# Side-chain edits to a minibinder against an Arabidopsis glutamine amidohydrolase

The starting design is a helical, 66-residue minibinder that lays its second helix against protein N-terminal glutamine amidohydrolase from Arabidopsis thaliana. Every structure and effect on binding described here is computed, not measured.

Target sequence: SGVTSEPIAMDATRFQHTPYYCEENVYLLCKTLCENGVAEATCSDLFVVFISNEKKQVPLWHQKASTRADGVVLWDYHVICVQRKKESDSEPLVWDLDSTLPFPSPLASYVTETIQPSFQLFAEYQRFFRIVHAPLFFKHFASDRRHMKEPDGSWTAQPPPYEPIVAQDGILHNLSEYIAMSGADTLSSLDPETVTAAISQKLGVVVSHTQLQDLFTKLP

Starting design: MSGEEISLLRQMAVVTEKVEGVKARQAIADTDEVQEELFELALEFQILDNRYQAAAERNLRRQLRL

Binder F39 sits among target P59, V72, L74 and Y125. Nearby, binder Q35 touches target Q57, and binder E40 forms a salt bridge with target R68. Farther along the helix, binder A42, L43, F45, Q46 and I47 line the target loop that carries F119, Q120 and F122. Each variant is made from the running best, initially this design, and compared with it.

1. E36L, F45Y and I47L change a glutamate that grazes target L74 and two residues resting on target F122 and F119, respectively. Together they are predicted to be neutral for binding. The variant cannot be placed reliably, so contacts offer no explanation, and the starting design stays.

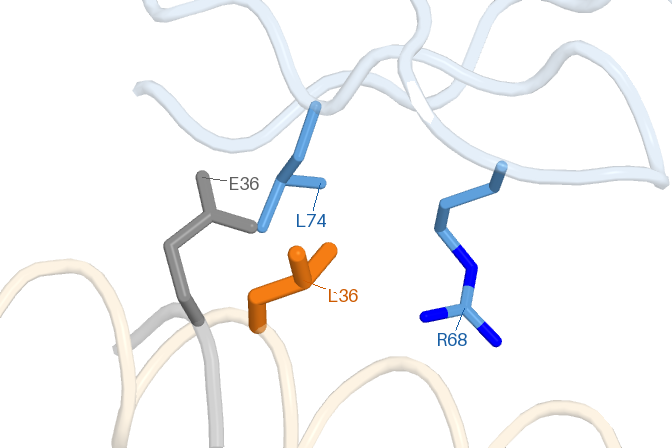
E36L beside target R68 and L74, with the old side chain gray, the new one orange and target residues blue. Here and below, any dashes link polar atoms that lie close in one sampled model; the text counts only contacts that most of the models share.

2. L43W enlarges a leucine that lies against target F119. The interface is predicted to bind worse, and the edit is dropped. The new pose is uncertain, though the indole may simply be too bulky here.

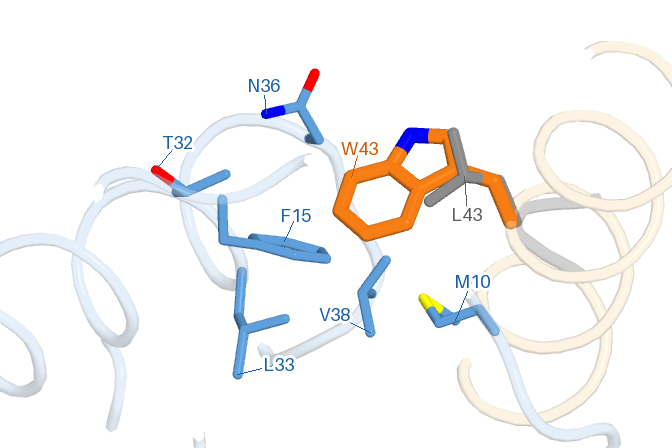
L43W, with the old binder overlaid on the new pose, near target M10, F15, T32, L33, N36 and V38.

3. F45I replaces a ring that rests on target F122. Binding is expected to go up, and this becomes the running best. I45 only brushes target F122 and binder A42 loses target Y125, but V19 on the binder's first helix now reaches F122. The smaller side chain may let that ring settle against both helices.

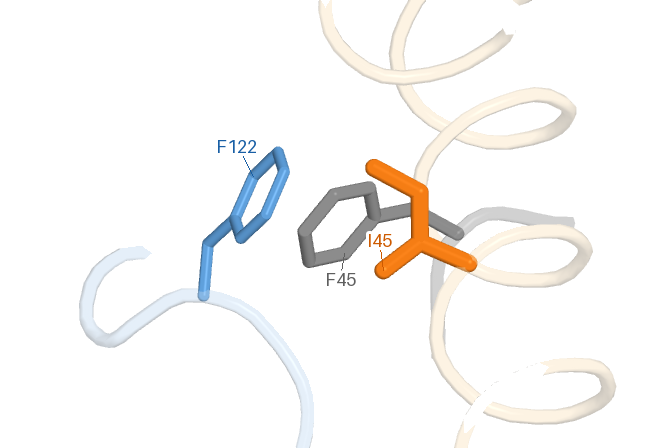
F45I beside target F122.

4. F39W, Q46G and N50L alter the ring in the target's P59 pocket, a glutamine against target F119 and Q120, and an asparagine just reaching F119. Prediction places the variant far above the running best, and all three edits carry forward. W39 keeps the pocket contacts and adds target L121 and a backbone hydrogen bond to target Y125. L50 settles on target F119, while G46 makes little contact. Binder A42 and D49 pick up target Y125 and Q120, respectively, as the contacts with target Q57 and R68 lapse. Greater hydrophobic burial is a plausible cause, but no single edit can take the credit.

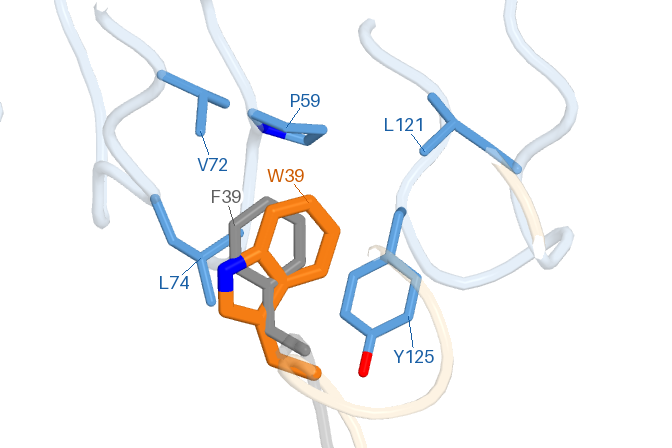
F39W among target P59, V72, L74, L121 and Y125.

5. W39I, I47Y and L50W shrink the pocket tryptophan and enlarge two residues on target F119. The set is predicted to be strongly detrimental and is discarded. No dependable pose emerges, so an underfilled pocket and crowding at the target loop are only guesses.

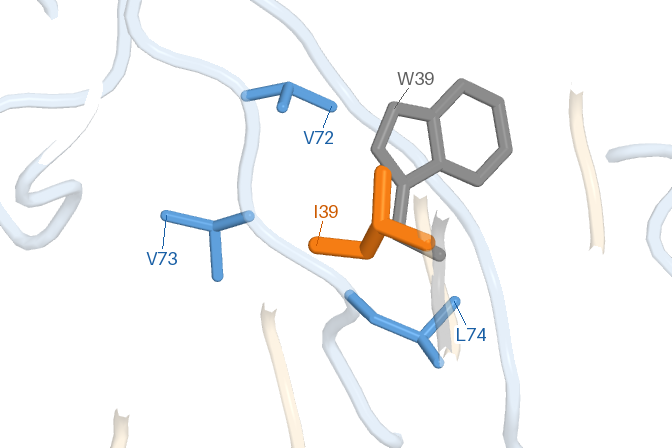
W39I, with the old binder overlaid on the new pose, near target V72, V73 and L74.

6. L9I and I47Y change a first-helix residue with no lasting target contact and an isoleucine on target F119. The modelled interface binds slightly better, and both edits are kept. I9 still has no steady partner, whereas Y47 retains target F119 and hydrogen-bonds to target W61 and D70. Tyrosine is the likelier contributor, since its ring and hydroxyl suit a site where nonpolar and polar surfaces meet.

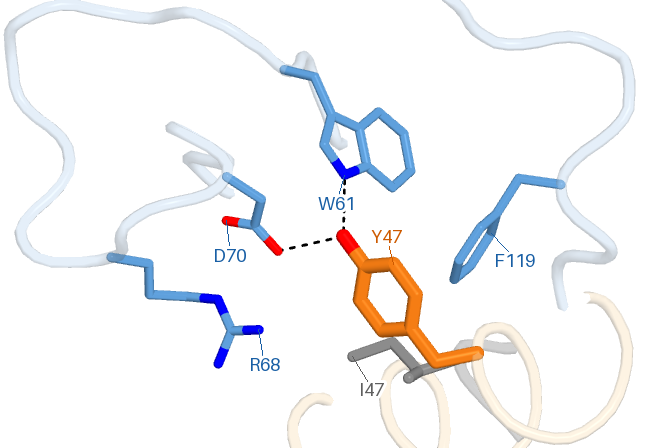
I47Y among target W61, R68, D70 and F119.

7. K23R and A42V replace a lysine with no steady target partner and an alanine against target F122 and Y125. Binding is expected to stay flat, so the running best stands. R23 forms a salt bridge with target E124, and V42 keeps the alanine's contacts. Binder E40 and L50 gain target R68 and S118, but binder W39 loses its backbone hydrogen bond, so gains and losses may cancel.

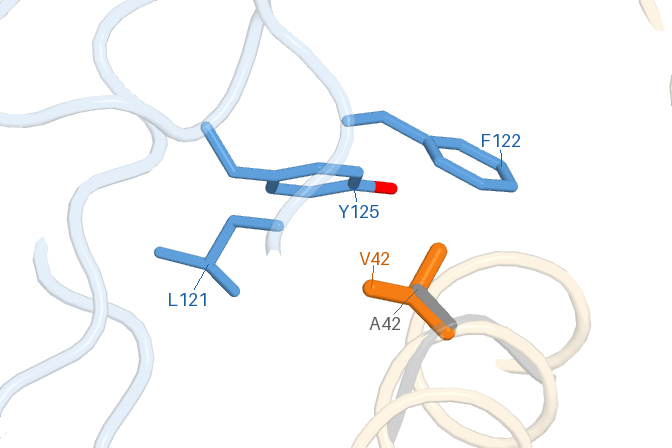
A42V beside target L121, F122 and Y125.

8. Y47T and L50N change two residues covering target F119, one of which also bonds to target W61 and D70. The computed ranking puts the pair below the running best. Both new side chains only skim F119, and the tyrosine's hydrogen bonds are gone. Short polar residues probably leave too much of the target ring uncovered.

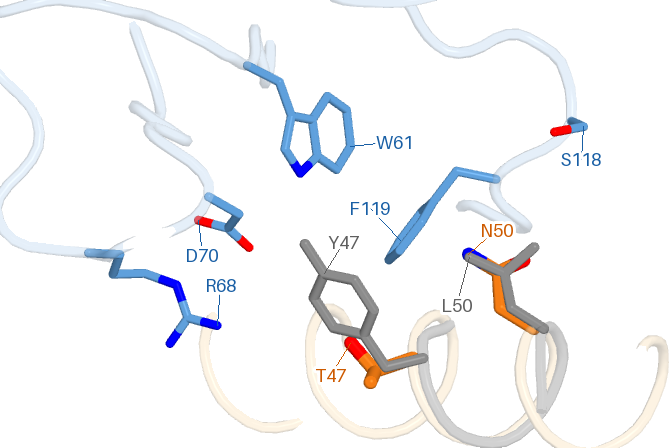
Y47T and L50N near target W61, R68, D70, S118 and F119.

9. V19M, Y47F and L50I alter the valine on target F122 and the same two residues over target F119. They are predicted to be highly detrimental and are not kept. Each new residue still meets its target ring, but the hydroxyl's bonds vanish. Binder W39 also loses its backbone hydrogen bond, and binder L43 and I45 lose target V72 and F122. These scattered losses suggest a shifted fit, with no one edit clearly responsible.

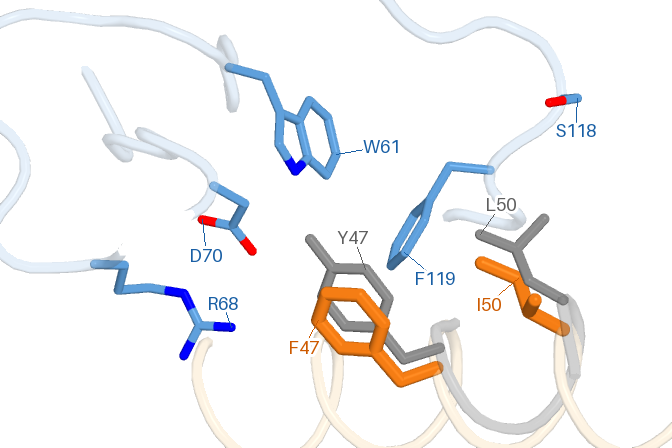
Y47F and L50I near target W61, R68, D70, S118 and F119.

10. Y47R and D49Q replace the tyrosine bonded to target W61 and D70 and an aspartate grazing target Q120. The interface is predicted to bind about as well, and neither edit is adopted. R47 lies on target F119 and pairs with target D70, while Q49 hydrogen-bonds to target Q120. Repulsion from nearby target R68 may offset these gains, as may binder L43 losing touch with F119.

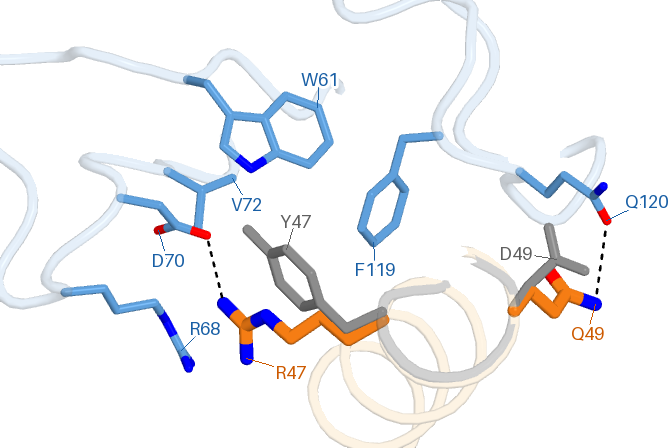
Y47R and D49Q near target W61, R68, D70, V72, F119 and Q120.

11. L38W enlarges a leucine resting on target F122. Binding is expected to go down, so leucine stays. W38 adds contact with target Y125 and a hydrogen bond to target E124, yet its binder neighbour W39 loses target L121 and the backbone bond to Y125. The new contacts seem to come at the cost of more useful ones.

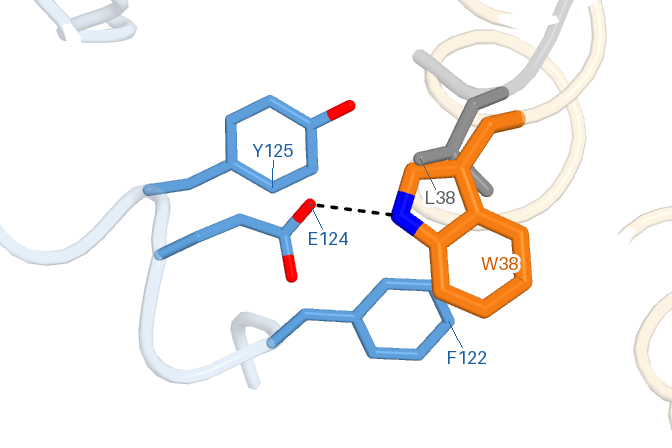
L38W beside target F122, E124 and Y125.

12. L43V shortens a leucine that now touches target R68, V72 and F119. Prediction places it below the running best. V43 scarcely reaches target R68 and F119 and loses V72. Since tryptophan also fares worse, this position appears to suit leucine's intermediate size.

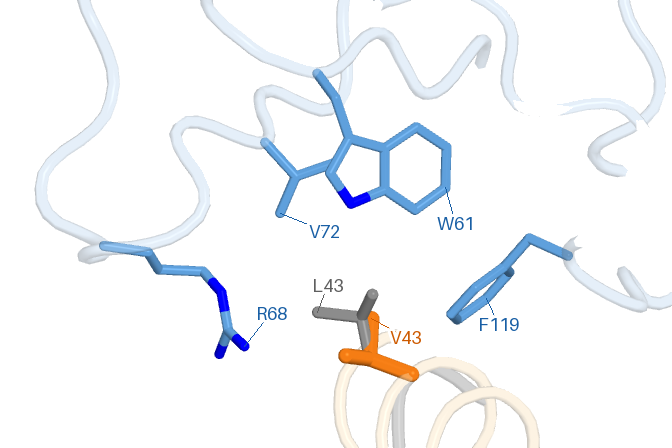
L43V among target W61, R68, V72 and F119.

13. Y47K replaces the tyrosine spanning target W61, D70 and F119. It is predicted to be strongly detrimental and is set aside. There is no trustworthy pose to interpret. Charge alone seems an incomplete explanation, because arginine is tolerated alongside D49Q; lysine may lack a useful flat packing surface.

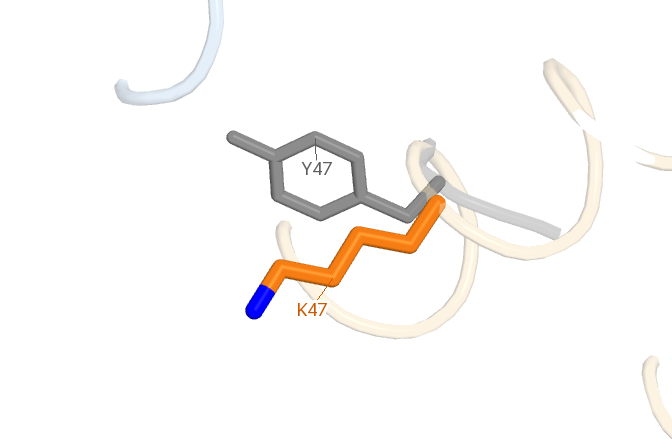
Y47K, with the old binder overlaid on the new pose and no target residue near enough to draw.

14. W39F, I45F and Q63K change the pocket tryptophan, an isoleucine now resting on target F122, and a glutamine with no steady target contact. The modelled interface binds much the same, and the running best is unchanged. F39 keeps the backbone bond to target Y125 and trades target L121 for V72, while F45 touches target Q120 and F122. Binder K23 and E40 gain salt bridges to target E124 and R68. Either ring appears workable in the pocket, though the other changes may be compensating.

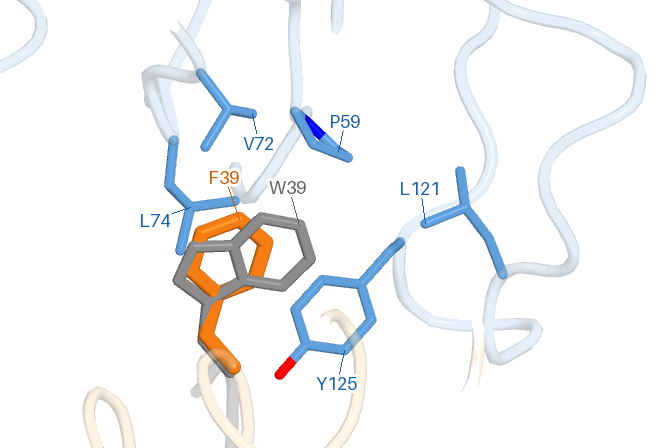
W39F among target P59, V72, L74, L121 and Y125.

15. I45V and Y47F trim the residue on target F122 and remove the hydroxyl bonded to target W61 and D70. Binding is expected to hold steady, and the edits are not carried forward. V45 and F47 still cover target F122 and F119, respectively. The hydroxyl therefore seems to matter little, which points toward V19M, L50I or the combination as the trouble in variant 9.

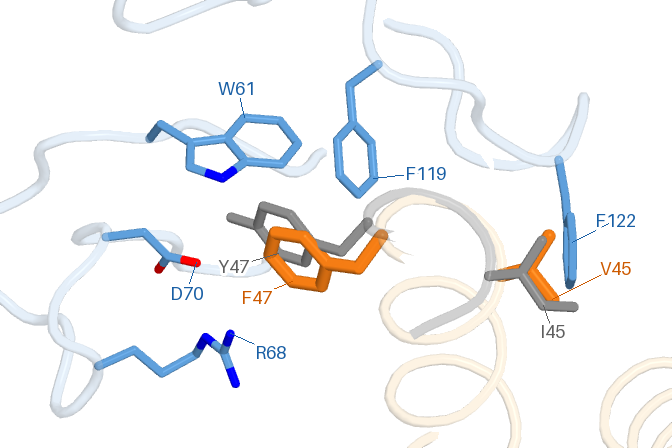
Y47F and I45V near target W61, R68, D70, F119 and F122.

16. K23R, on its own, replaces the first-helix lysine that lacks a steady target partner. The computed ranking puts it slightly above the running best, and it is kept. R23 forms a salt bridge with target E124, probably helped by arginine's reach and broad charged tip. Comparison with variant 7 suggests that A42V carries a small cost.

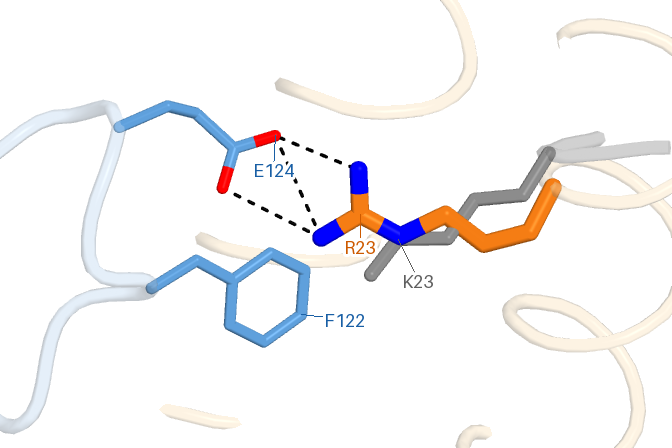
K23R beside target F122 and E124.

17. A42N, G46Q and E57K change the alanine against target F122 and Y125, the glycine skimming target F119 and Q120, and a glutamate with no lasting target contact. They are predicted to be very detrimental and are dropped. N42 hydrogen-bonds to the backbone of target Q120 and F122, and Q46 lies against target F119 and Q120. However, binder Y47 loses its bond to target W61 and its packing against D70, and binder L50 leaves target F119. The larger side chains may prop the helix away from the loop.

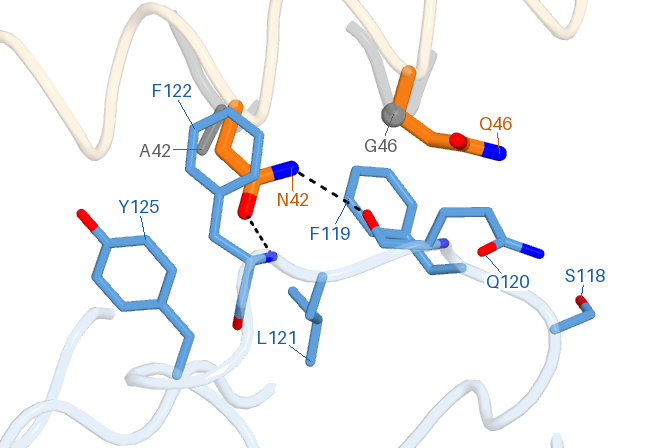
A42N and G46Q beside target S118, F119, Q120, L121, F122 and Y125.

18. A42N alone replaces the alanine tucked against target F122 and Y125. The interface is predicted to bind far worse, so alanine stays. The pose is too uncertain to read, but this edit could by itself account for the drop in variant 17. A larger, polar amide probably fits poorly against the two target rings.

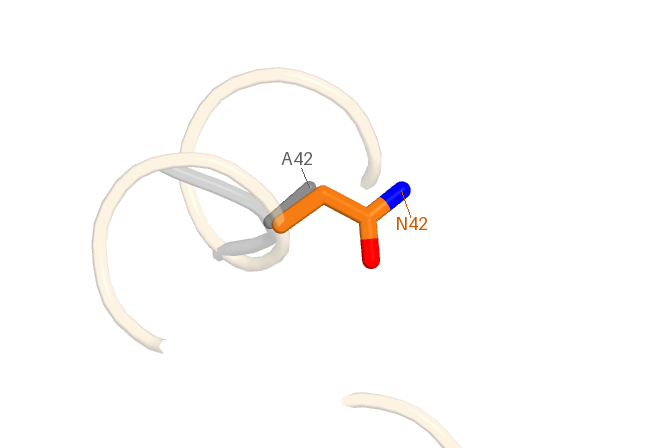
A42N, with the old binder overlaid on the new pose and no target residue near enough to draw.

The overall best is variant 16, which carries L9I, K23R, F39W, F45I, Q46G, I47Y and N50L. Its interface is modelled with confidence, and it is predicted to bind far better than the start.

Final design: MSGEEISLIRQMAVVTEKVEGVRARQAIADTDEVQEELWELALEIGYLDLRYQAAAERNLRRQLRL

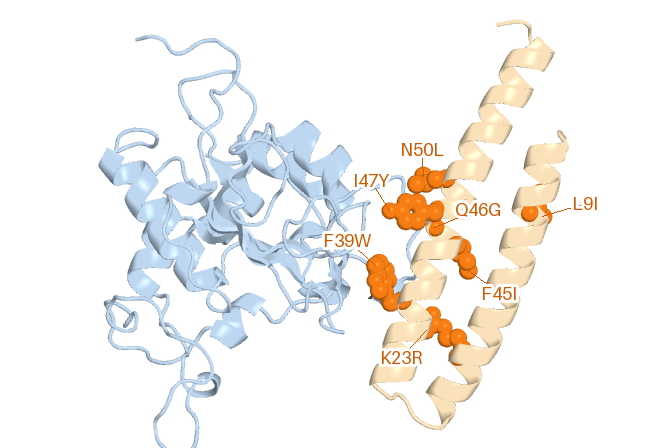
The final complex, with the target pale blue, the binder pale orange and side chains that differ from the start as orange spheres.

Against this target, the predictions favor a largely hydrophobic helical face with polar contacts at its edges. Binder position 39 suits an aromatic ring in the pocket formed by target P59, L74 and Y125. Target F119 is well covered by leucine at binder position 50 and tyrosine at 47, where phenylalanine and arginine are each tolerated in one combination. Binder V19, L38 and A42 surround target F122, binder L43 reaches target R68 and V72, and binder R23 adds a small gain opposite target E124. At binder position 45, isoleucine beats phenylalanine as a lone edit, though combined edits suggest some latitude. Glycine at 46 belongs to the best design but is never tested alone.

The predictions disfavor asparagine at binder position 42, lysine at 47, tryptophan at 38 or 43, valine at 43, and short polar residues at 47 and 50 together. They also caution against adding contacts that disturb the fit in the pocket or over target F119.